# Reshaping a minibinder against a CheX-like protein

The target was a chemotaxis phosphatase CheX-like domain-containing protein from Acidobacteriaceae.

Target sequence: MPAAHFSTWMDHSVAEVLESMCFLTAEESTLPMEQHGEALVSRRLEFRGPELGCFGVQTTLPTARMIACNLLGEELEEITEEQAGEAVGEIANMVCGAFLARFEAKQAFDLTHPHMDHPLEQSEASATRISRSFLIEEGGLIAWMEIEEGK

Starting binder sequence: DLEEEIREAVALVQYLLANSENFEFLEKIFRHRLRAYEEDEDGDEEEKEQMIRFLNLIIETIERRRNR

Backbone model:
């Protein structure tokens, strides 16, 4: 039952990336992300290697802009929506990479390029899914992962 | 050997960098982080030096990928 470690690994991976790259503290949250008319920014990637699956990050546009601001060292007013989306994509890359490194695989995982998340119409029925919610200053962020169990 | 440890860290990050198409955006991110560590006077000096070396290797990797 390795899934018991995955929630802890996710929490640590998110915290490490946000603290080291964005100077942001992410607090674990049990509450749903508040979404009252705000645009959402979502990015998803797939990974292949010793384990197969997908990883994604979702947040609101205001939060994505704050993340981009901190990543780039620019003023919030200078952040475009495109940069906010790219920032969420790179957060997904870094958190997923940090998570996968905990498998002690040392061999390569192949990751797809982060892309806009589409509704999952055909979810893997046998996949293990982990979803963790975080509160970051003014908004919420969700990091999630699905690992296929068809072995 | 510290040099080998840094090289292994760069190899790990190469998976992350292969999944990005916007190398200009990535370079901005890592140069900002490098500057932040260079200006930080409160952190563990050994950790700072390791991070600075790591970030410089990341930036070099990004520059090589842009020159393909």
């Amino acid at each position: 039952m390795p899934a018991a470690h995955f929630s802890t690994w996710m929490d640590h991976s998110v915290a490490e990336v946000l603290e080291s790259m964005c100077f942001l503290t992410a607090e674990e949250s049990t509450l749903p992300m508040e979404q009252h008319g705000e645009a959402l920014v979502s990015r998803r990637l797939e990974f292949r290697g010793p384990e197969l699956g997908c990883f994604g990050v979702q947040t609101t546009l205001p939060t994505a802009r704050m993340i981009a601001c901190n990543l780039l060292g620019e003023e919030l007013e200078e952040i475009t929506e495109e940069q906010a989306g790219e920032a969420v994509g790179e957060i997904a890359n870094m958190v997923c990479g940090a998570f996968l490194a905990r498998f002690e695989a040392k061999q390569a995982f192949d990751l797809t390029h982060p892309h806009m998340d589409h509704p999952l119409e055909q979810s893997e029925a046998s996949a293990t899914r982990i979803s963790r919610s975080f509160l970051i200053e003014e908004g919420g962020l969700i990091a999630w992962m699905e690992i296929e169990e068809g072995k | 050997d510290l040099e080998e440890e840094i090289r292994e860290a760069v190899a790990l990050v190469q998976y992350l960098l292969a999944n990005s198409e916007n190398f200009e955006f990535l370079e901005k991110i890592f140069r900002h982080r490098l500057r932040a560590y260079e200006e930080d006077e409160d952190g563990d000096e050994e950790e700072k030096e390791q991070m600075i070396r790591f970030l410089n290797l990341i930036i070099e990797t990004i520059e090589r990928r842009r020159n393909r």

All structures and binding effects described here were predicted computationally, and none was measured.

## The central helical faces

The first variant combined L16I/F25W/L26Y, in binder helices 1 and 2, and ranked lower than the starting design, which remained the incumbent. Binder L16 had rested against target N93 and M94, and binder L26 against target E90. Binder F25 had covered a patch formed by target L72, Q83, E86, A87 and E90. The variant could not be placed reliably on the target, so crowding by the larger rings was only a possible explanation.

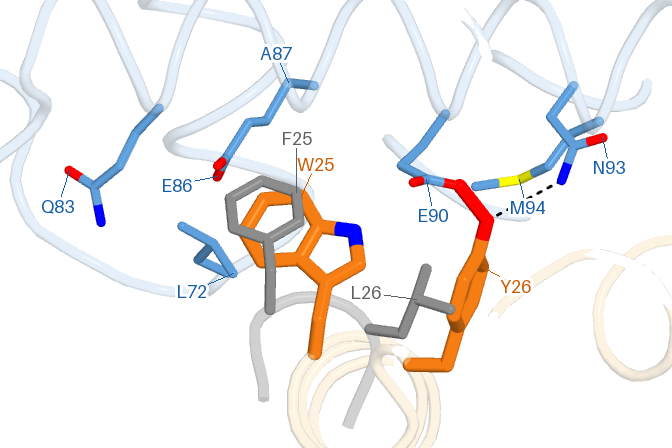
F25W/L26Y near target L72, E86, E90 and M94, with old side chains in gray, new ones in orange and target residues in blue. Throughout, dashed lines are the polar contacts of just the one model drawn; a bond that most other predictions lack is treated as absent in the text.

Y15D/F25A scored below the incumbent. It removed the helix 1 tyrosine that had met target F109, together with the broadly engaged phenylalanine of helix 2. No dependable arrangement of the complex emerged. Lost aromatic surface was a plausible cause, although the cost could not be divided between the two edits.

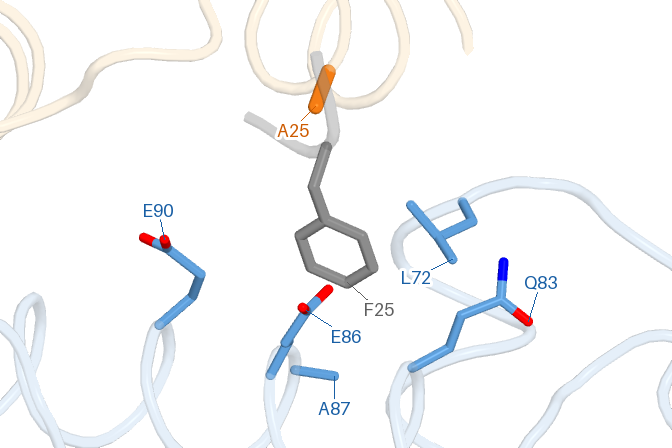
F25A beside target L72, Q83, E86, A87 and E90.

With L12I/H32N, the predicted effect was positive, and this variant became the incumbent. In binder helix 1, L12 had made no consistent contact, whereas isoleucine, which branches closer to the backbone, reached target M94 and A98. In helix 2, asparagine kept histidine's hydrogen bond to the backbone of target N70 and its contact with target L72, left target G73, and added a bond to the backbone of target L71. Binder Y15 also gained a hydrogen bond to the backbone of target F109. Either edit could have supplied the benefit.

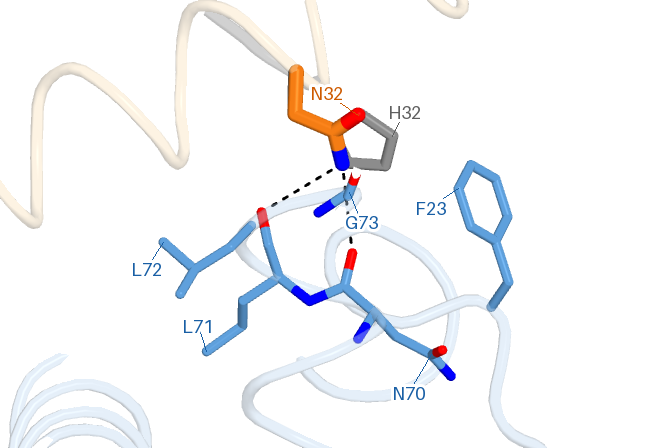
H32N among target F23, N70, L71, L72 and G73.

I12W, made alone, ranked higher and was carried forward. Tryptophan retained the contacts with target M94 and A98, extended to target M21 and G97, and formed a hydrogen bond with target E16. This largely nonpolar patch apparently had room for a broad ring, perhaps because glycine and alanine leave a hollow on a helix surface.

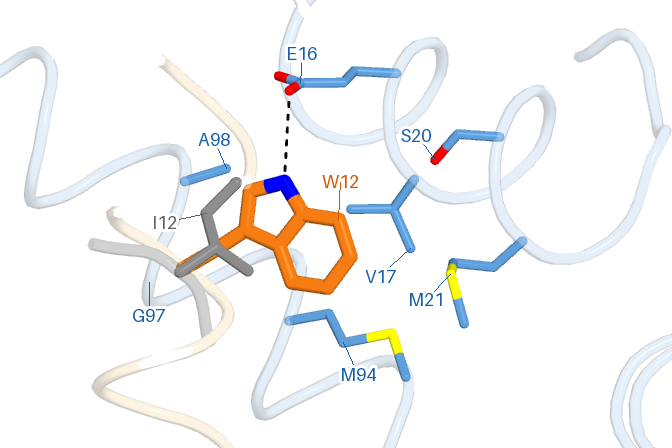
I12W with target E16, M21, M94, G97 and A98.

S20E/L26Y scored far below the incumbent. In the loop after binder helix 1, S20 had hydrogen-bonded to target E90, which binder L26 also touched. Glutamate would replace a hydrogen bond donor with a negative charge near that acid. Repulsion was a reasonable suspicion, but the variant had no trustworthy pose, and the tyrosine might also have been responsible.

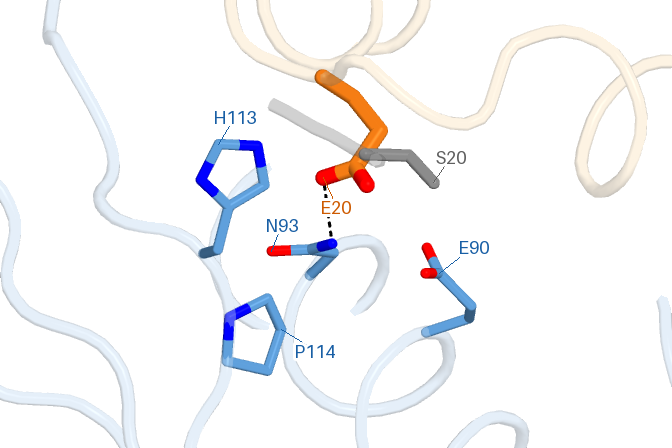
S20E near target E90, N93, H113 and P114.

The modelled interaction became much weaker with W12I/Y15W/F25L. Isoleucine at binder position 12 reached only target A98. Leucine at position 25 kept target L72 and E86 but lost Q83, A87 and E90, while tryptophan at position 15 exchanged target Q107 for L100. Enlarging one side chain apparently did not compensate for shrinking two others.

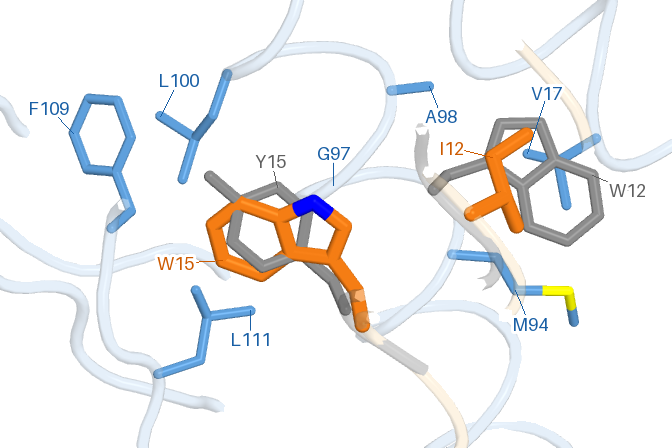
W12I/Y15W with target M94, G97, A98, L100, F109 and L111.

Y15W/F25L, with binder W12 retained, ranked lower than the incumbent. Binder L25 again reached only target L72 and E86, and binder W15 gained target L100 while losing Q107 and L111. The hydrogen bond from binder W12 moved from target E16 to the backbone of target M94. This decline was milder than that of the preceding variant, which differed only at position 12, supporting the value of tryptophan there.

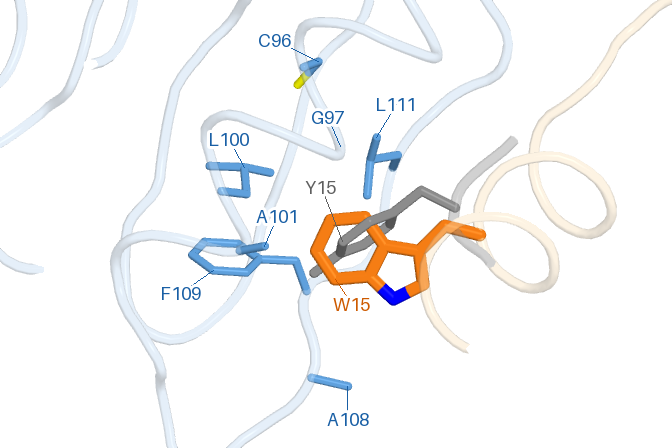
Y15W among target G97, L100, F109 and L111.

L16V/E21D scored above the incumbent and replaced it. Both edits shortened a side chain while preserving its character. Valine in helix 1 stayed against target N93 and M94 but no longer touched E90. Aspartate in the loop stayed against target H113 without glutamate's hydrogen bond. Binder Y15 gained a bond to the backbone of target A108, hinting at a small repositioning, but the edited residues' own contacts did not explain the gain.

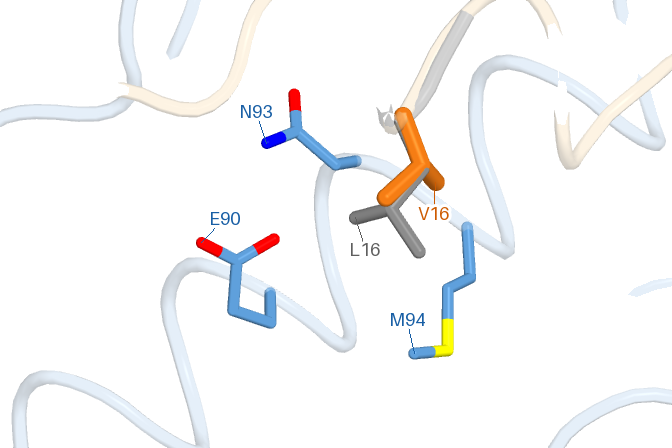
L16V beside target E90, N93 and M94.

For F25Y/I29F, both in helix 2, the predicted effect was strongly negative. One edit added a hydroxyl to the ring lying between target L72 and E90, and the other put a rigid ring where isoleucine had met target L71. These sites are about one helical turn apart, so their combined bulk may have been excessive, though the modelled complex was too uncertain to show this.

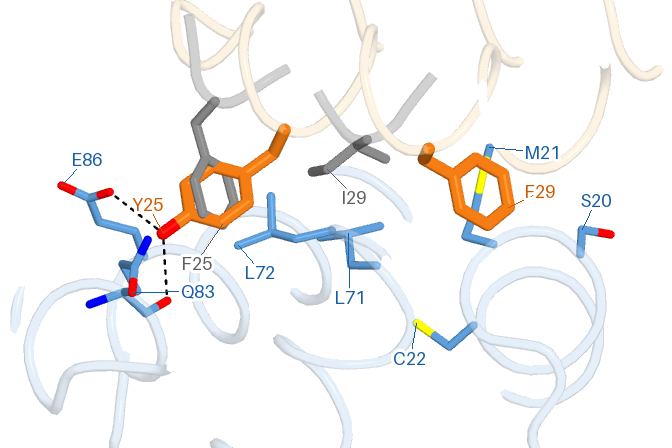
F25Y/I29F near target M21, L71, L72, Q83 and E86.

## The rim and the approach to target E90

E8Y/F25H ranked far lower than the incumbent. In helix 1, binder E8 had formed a salt bridge with target R102 while lying near the like charge of target E16. Tyrosine spread across target E16, A98, A101 and R102, hydrogen-bonding to that arginine and the A98 backbone. The more polar histidine at position 25, however, only grazed its patch, and binder S20 and N22 lost their hydrogen bonds to target E90 and E86. The central losses probably outweighed the additions at the rim.

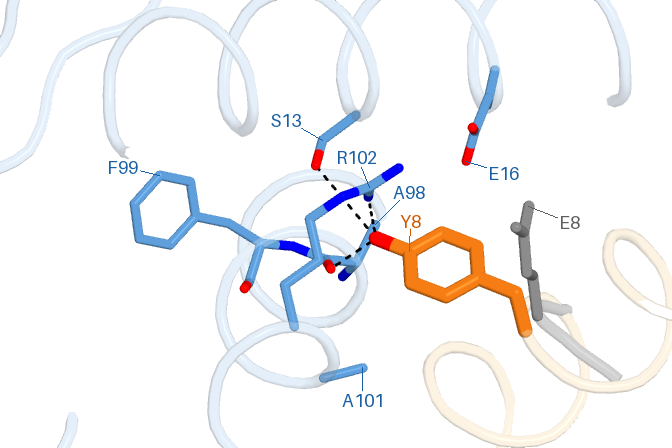
E8Y with target E16, A98, A101 and R102.

E8A/Q14M/L26Q was expected to be a much weaker binder. Alanine gave up the salt bridge to target R102, methionine lost a faint contact between helix 1 and target Q107, and glutamine at position 26 only brushed target E90. Binder Y15 also lost target L100, Q107 and its bond to the A108 backbone. Any relief from removing the charge near target E16 was evidently insufficient.

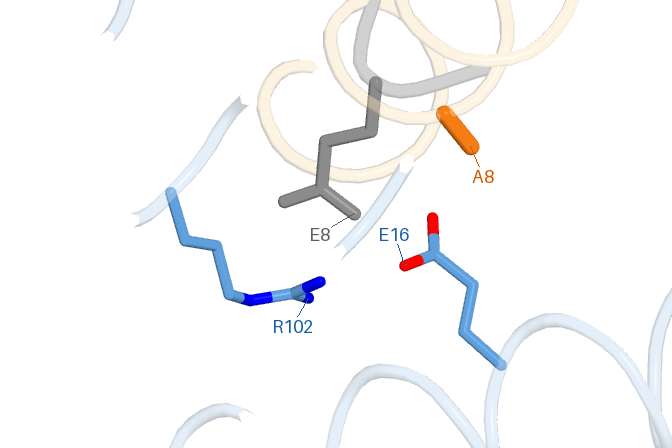
E8A beside target E16 and R102.

A9I/A36V strengthened the modelled interaction and became the incumbent. In helix 1, position 9 traded a marginal contact with target E16 for an equally marginal one with target M21. In helix 2, valine met target F23 as alanine had. Binder E5 newly reached target S20 and binder I29 reached target E90, although binder Y15 lost target L100. Extra nonpolar surface may have improved the fit, but neither edit was tested alone.

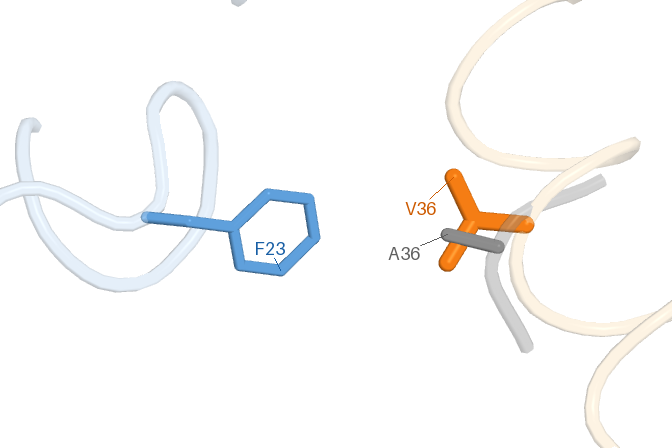
A36V against target F23.

The single edit L26F scored far below the incumbent. Leucine had only skimmed target E90, whereas phenylalanine settled against target M94, and binder R33 gained contact with target S20. Meanwhile, binder F25 lost target Q83 and binder I29 lost target E90. The ring may have displaced its helix 2 neighbours, suggesting that a residue with little direct contact can still shape the interface.

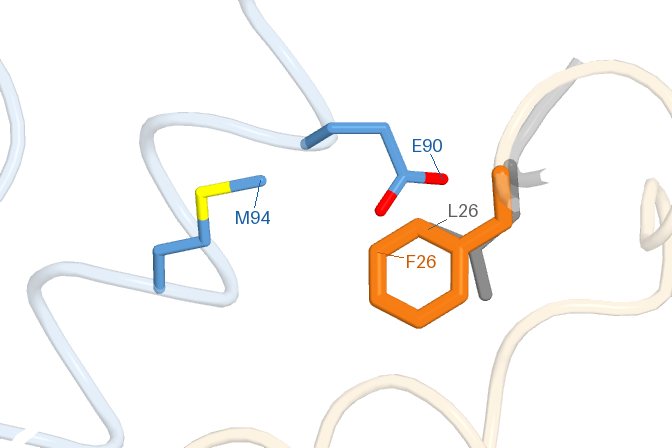
L26F near target E90 and M94.

N19R/L26Y had a strongly negative predicted effect. At the end of helix 1, arginine formed a salt bridge with target D110, replacing a contact with target L111 and a backbone hydrogen bond to target H113. Binder Y26 touched target M94 and bonded to target E90, and binder K28 paired with target E74. Against these additions, binder V16 lost target M94, binder S20 lost its bond to target E90, and binder D21 left target H113. The new polar pairs seemed to come at the cost of the loop's fit.

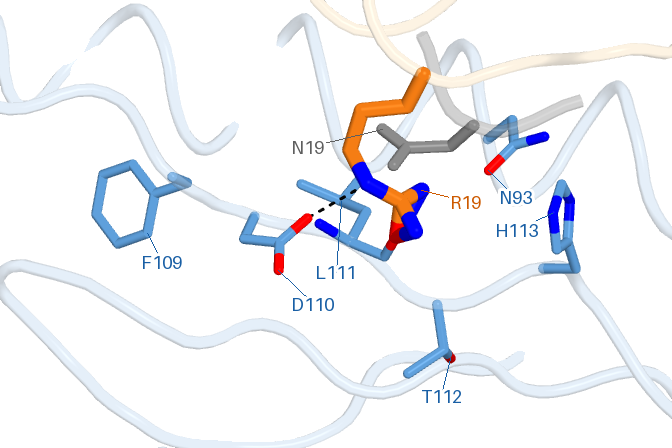
N19R among target F109, D110, L111 and H113.

## The surface around target M21 and F23

E5D/E8T/I29K ranked far lower. The helix 1 edits shortened side chains that had reached target S20 and E16. In helix 2, lysine replaced an isoleucine nestled against target L71, E90 and M94. Burying a charge beside leucine and methionine could be costly even with an acid nearby, but without a reliable bound structure the cause remained open.

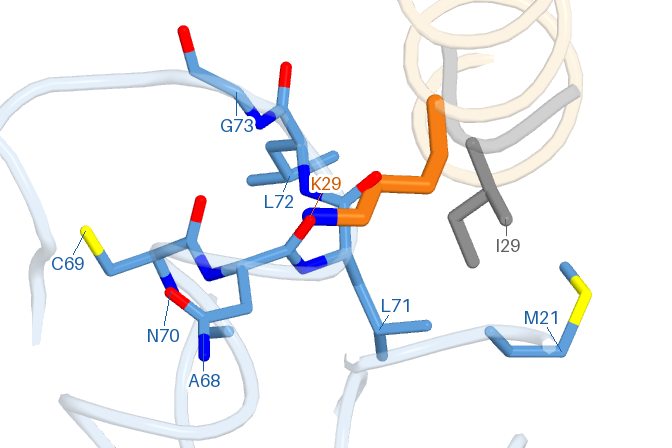
I29K, with the variant laid onto the earlier design's pose, near target M21, N70, L71 and L72.

With W12M/R33D, the modelled interaction grew much weaker. Methionine kept only target M94 from the patch that tryptophan had covered. In helix 2, aspartate still touched target M21 but lost arginine's hydrogen bond to its backbone and the contact with target F23. Binder E8 regained its salt bridge with target R102, while binder E5 lay near the like charge of target E16. Reduced nonpolar coverage at both edited sites was a likely explanation.

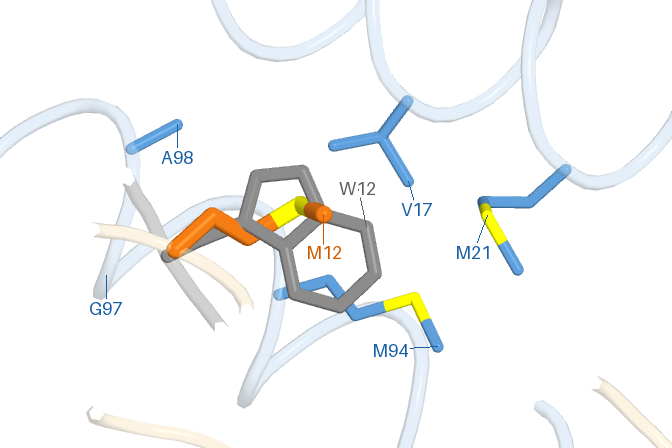
W12M with target V17, M21, M94, G97 and A98.

E8H/V16F/R33T scored far below the incumbent. Histidine hydrogen-bonded to target E16 and R102, phenylalanine met the same target residues as valine, and threonine kept target M21 and F23 without the backbone bond. Binder F25 lost target Q83 and binder I29 lost target E90, as with L26F, and binder E5 left target S20. Added bulk at position 16 might have shifted the helices, though this variant did not isolate it.

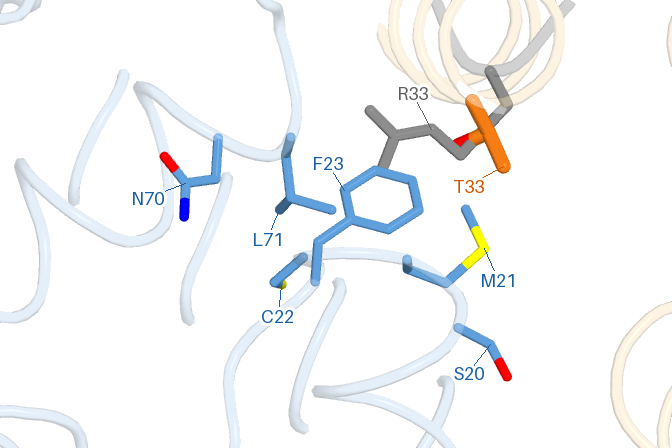
R33T near target S20, M21, F23 and L71.

A18K/R33L/R66A ranked higher and became the incumbent. In helix 1, lysine formed a salt bridge with target D110 where alanine had made no lasting contact, and binder N19 kept its interactions. Leucine at position 33 gave up the backbone hydrogen bond but stayed against target M21 and F23, whose nonpolar side chains plausibly suited it. Position 66, in helix 3, had no stable target contact before or after. The contribution of each edit remained unresolved.

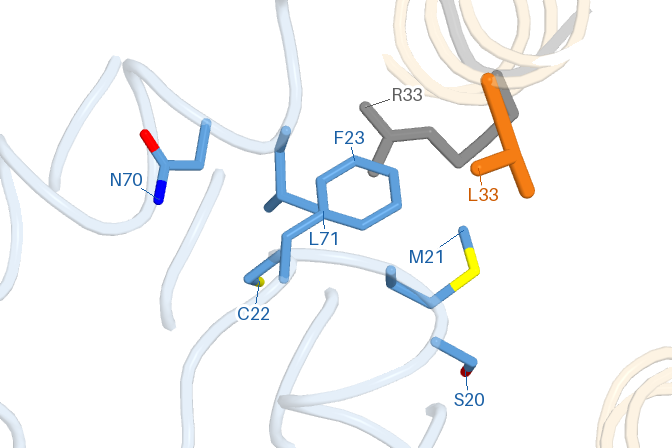
R33L beside target S20, M21, F23 and L71.

## The whole interface

That variant was the best overall. It ranked far higher than the starting design, had a confidently predicted interface, and carried A9I/L12W/L16V/A18K/E21D/H32N/R33L/A36V/R66A.

Final binder sequence: DLEEEIREIVAWVQYVLKNSDNFEFLEKIFRNLLRVYEEDEDGDEEEKEQMIRFLNLIIETIERRANR

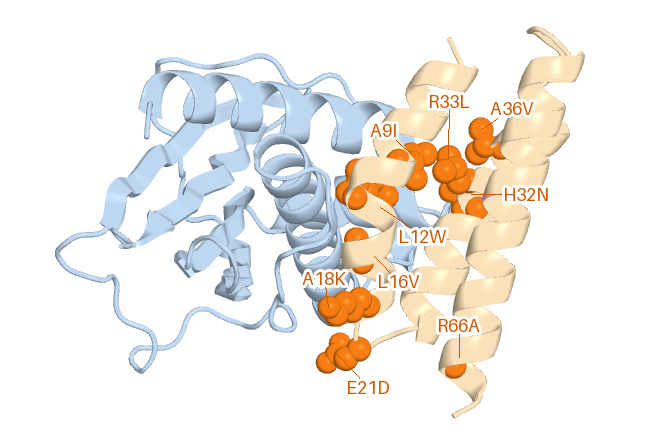
The final complex, with the target in pale blue, the binder in pale orange and side chains that differ from the start as orange spheres.

The predictions favored a binder built around aromatic anchors: W12 over target M21, M94, G97 and A98; Y15 beside target F109 and L111; and F25 between target L72 and the helix bearing E86 and E90. Of these, only W12 was supported by an isolated edit. Around them, the preferred design used aliphatic side chains, with V16 at target N93 and M94, I29 at target L71 and M94, and L33 and V36 at target F23.

At the margins, the predictions favored matched polar groups. Binder S20 and N22 bonded to target E90 and E86, binder N19 held target L111 and H113, binder N32 addressed the target backbone at N70 and L71, and binder K18 paired with target D110.

The clearest thing to avoid was a ring in place of binder L26, and a variant with glutamine there also ranked far lower. With less certainty, because the edits came in groups, the predictions disfavored replacing binder Y15 or F25, shrinking W12, putting a ring at 16 or 29, and placing an acid at 20 or 33 or a lysine at 29. Variants that added hydrogen bonds or salt bridges ranked higher only when the central anchors stayed in place.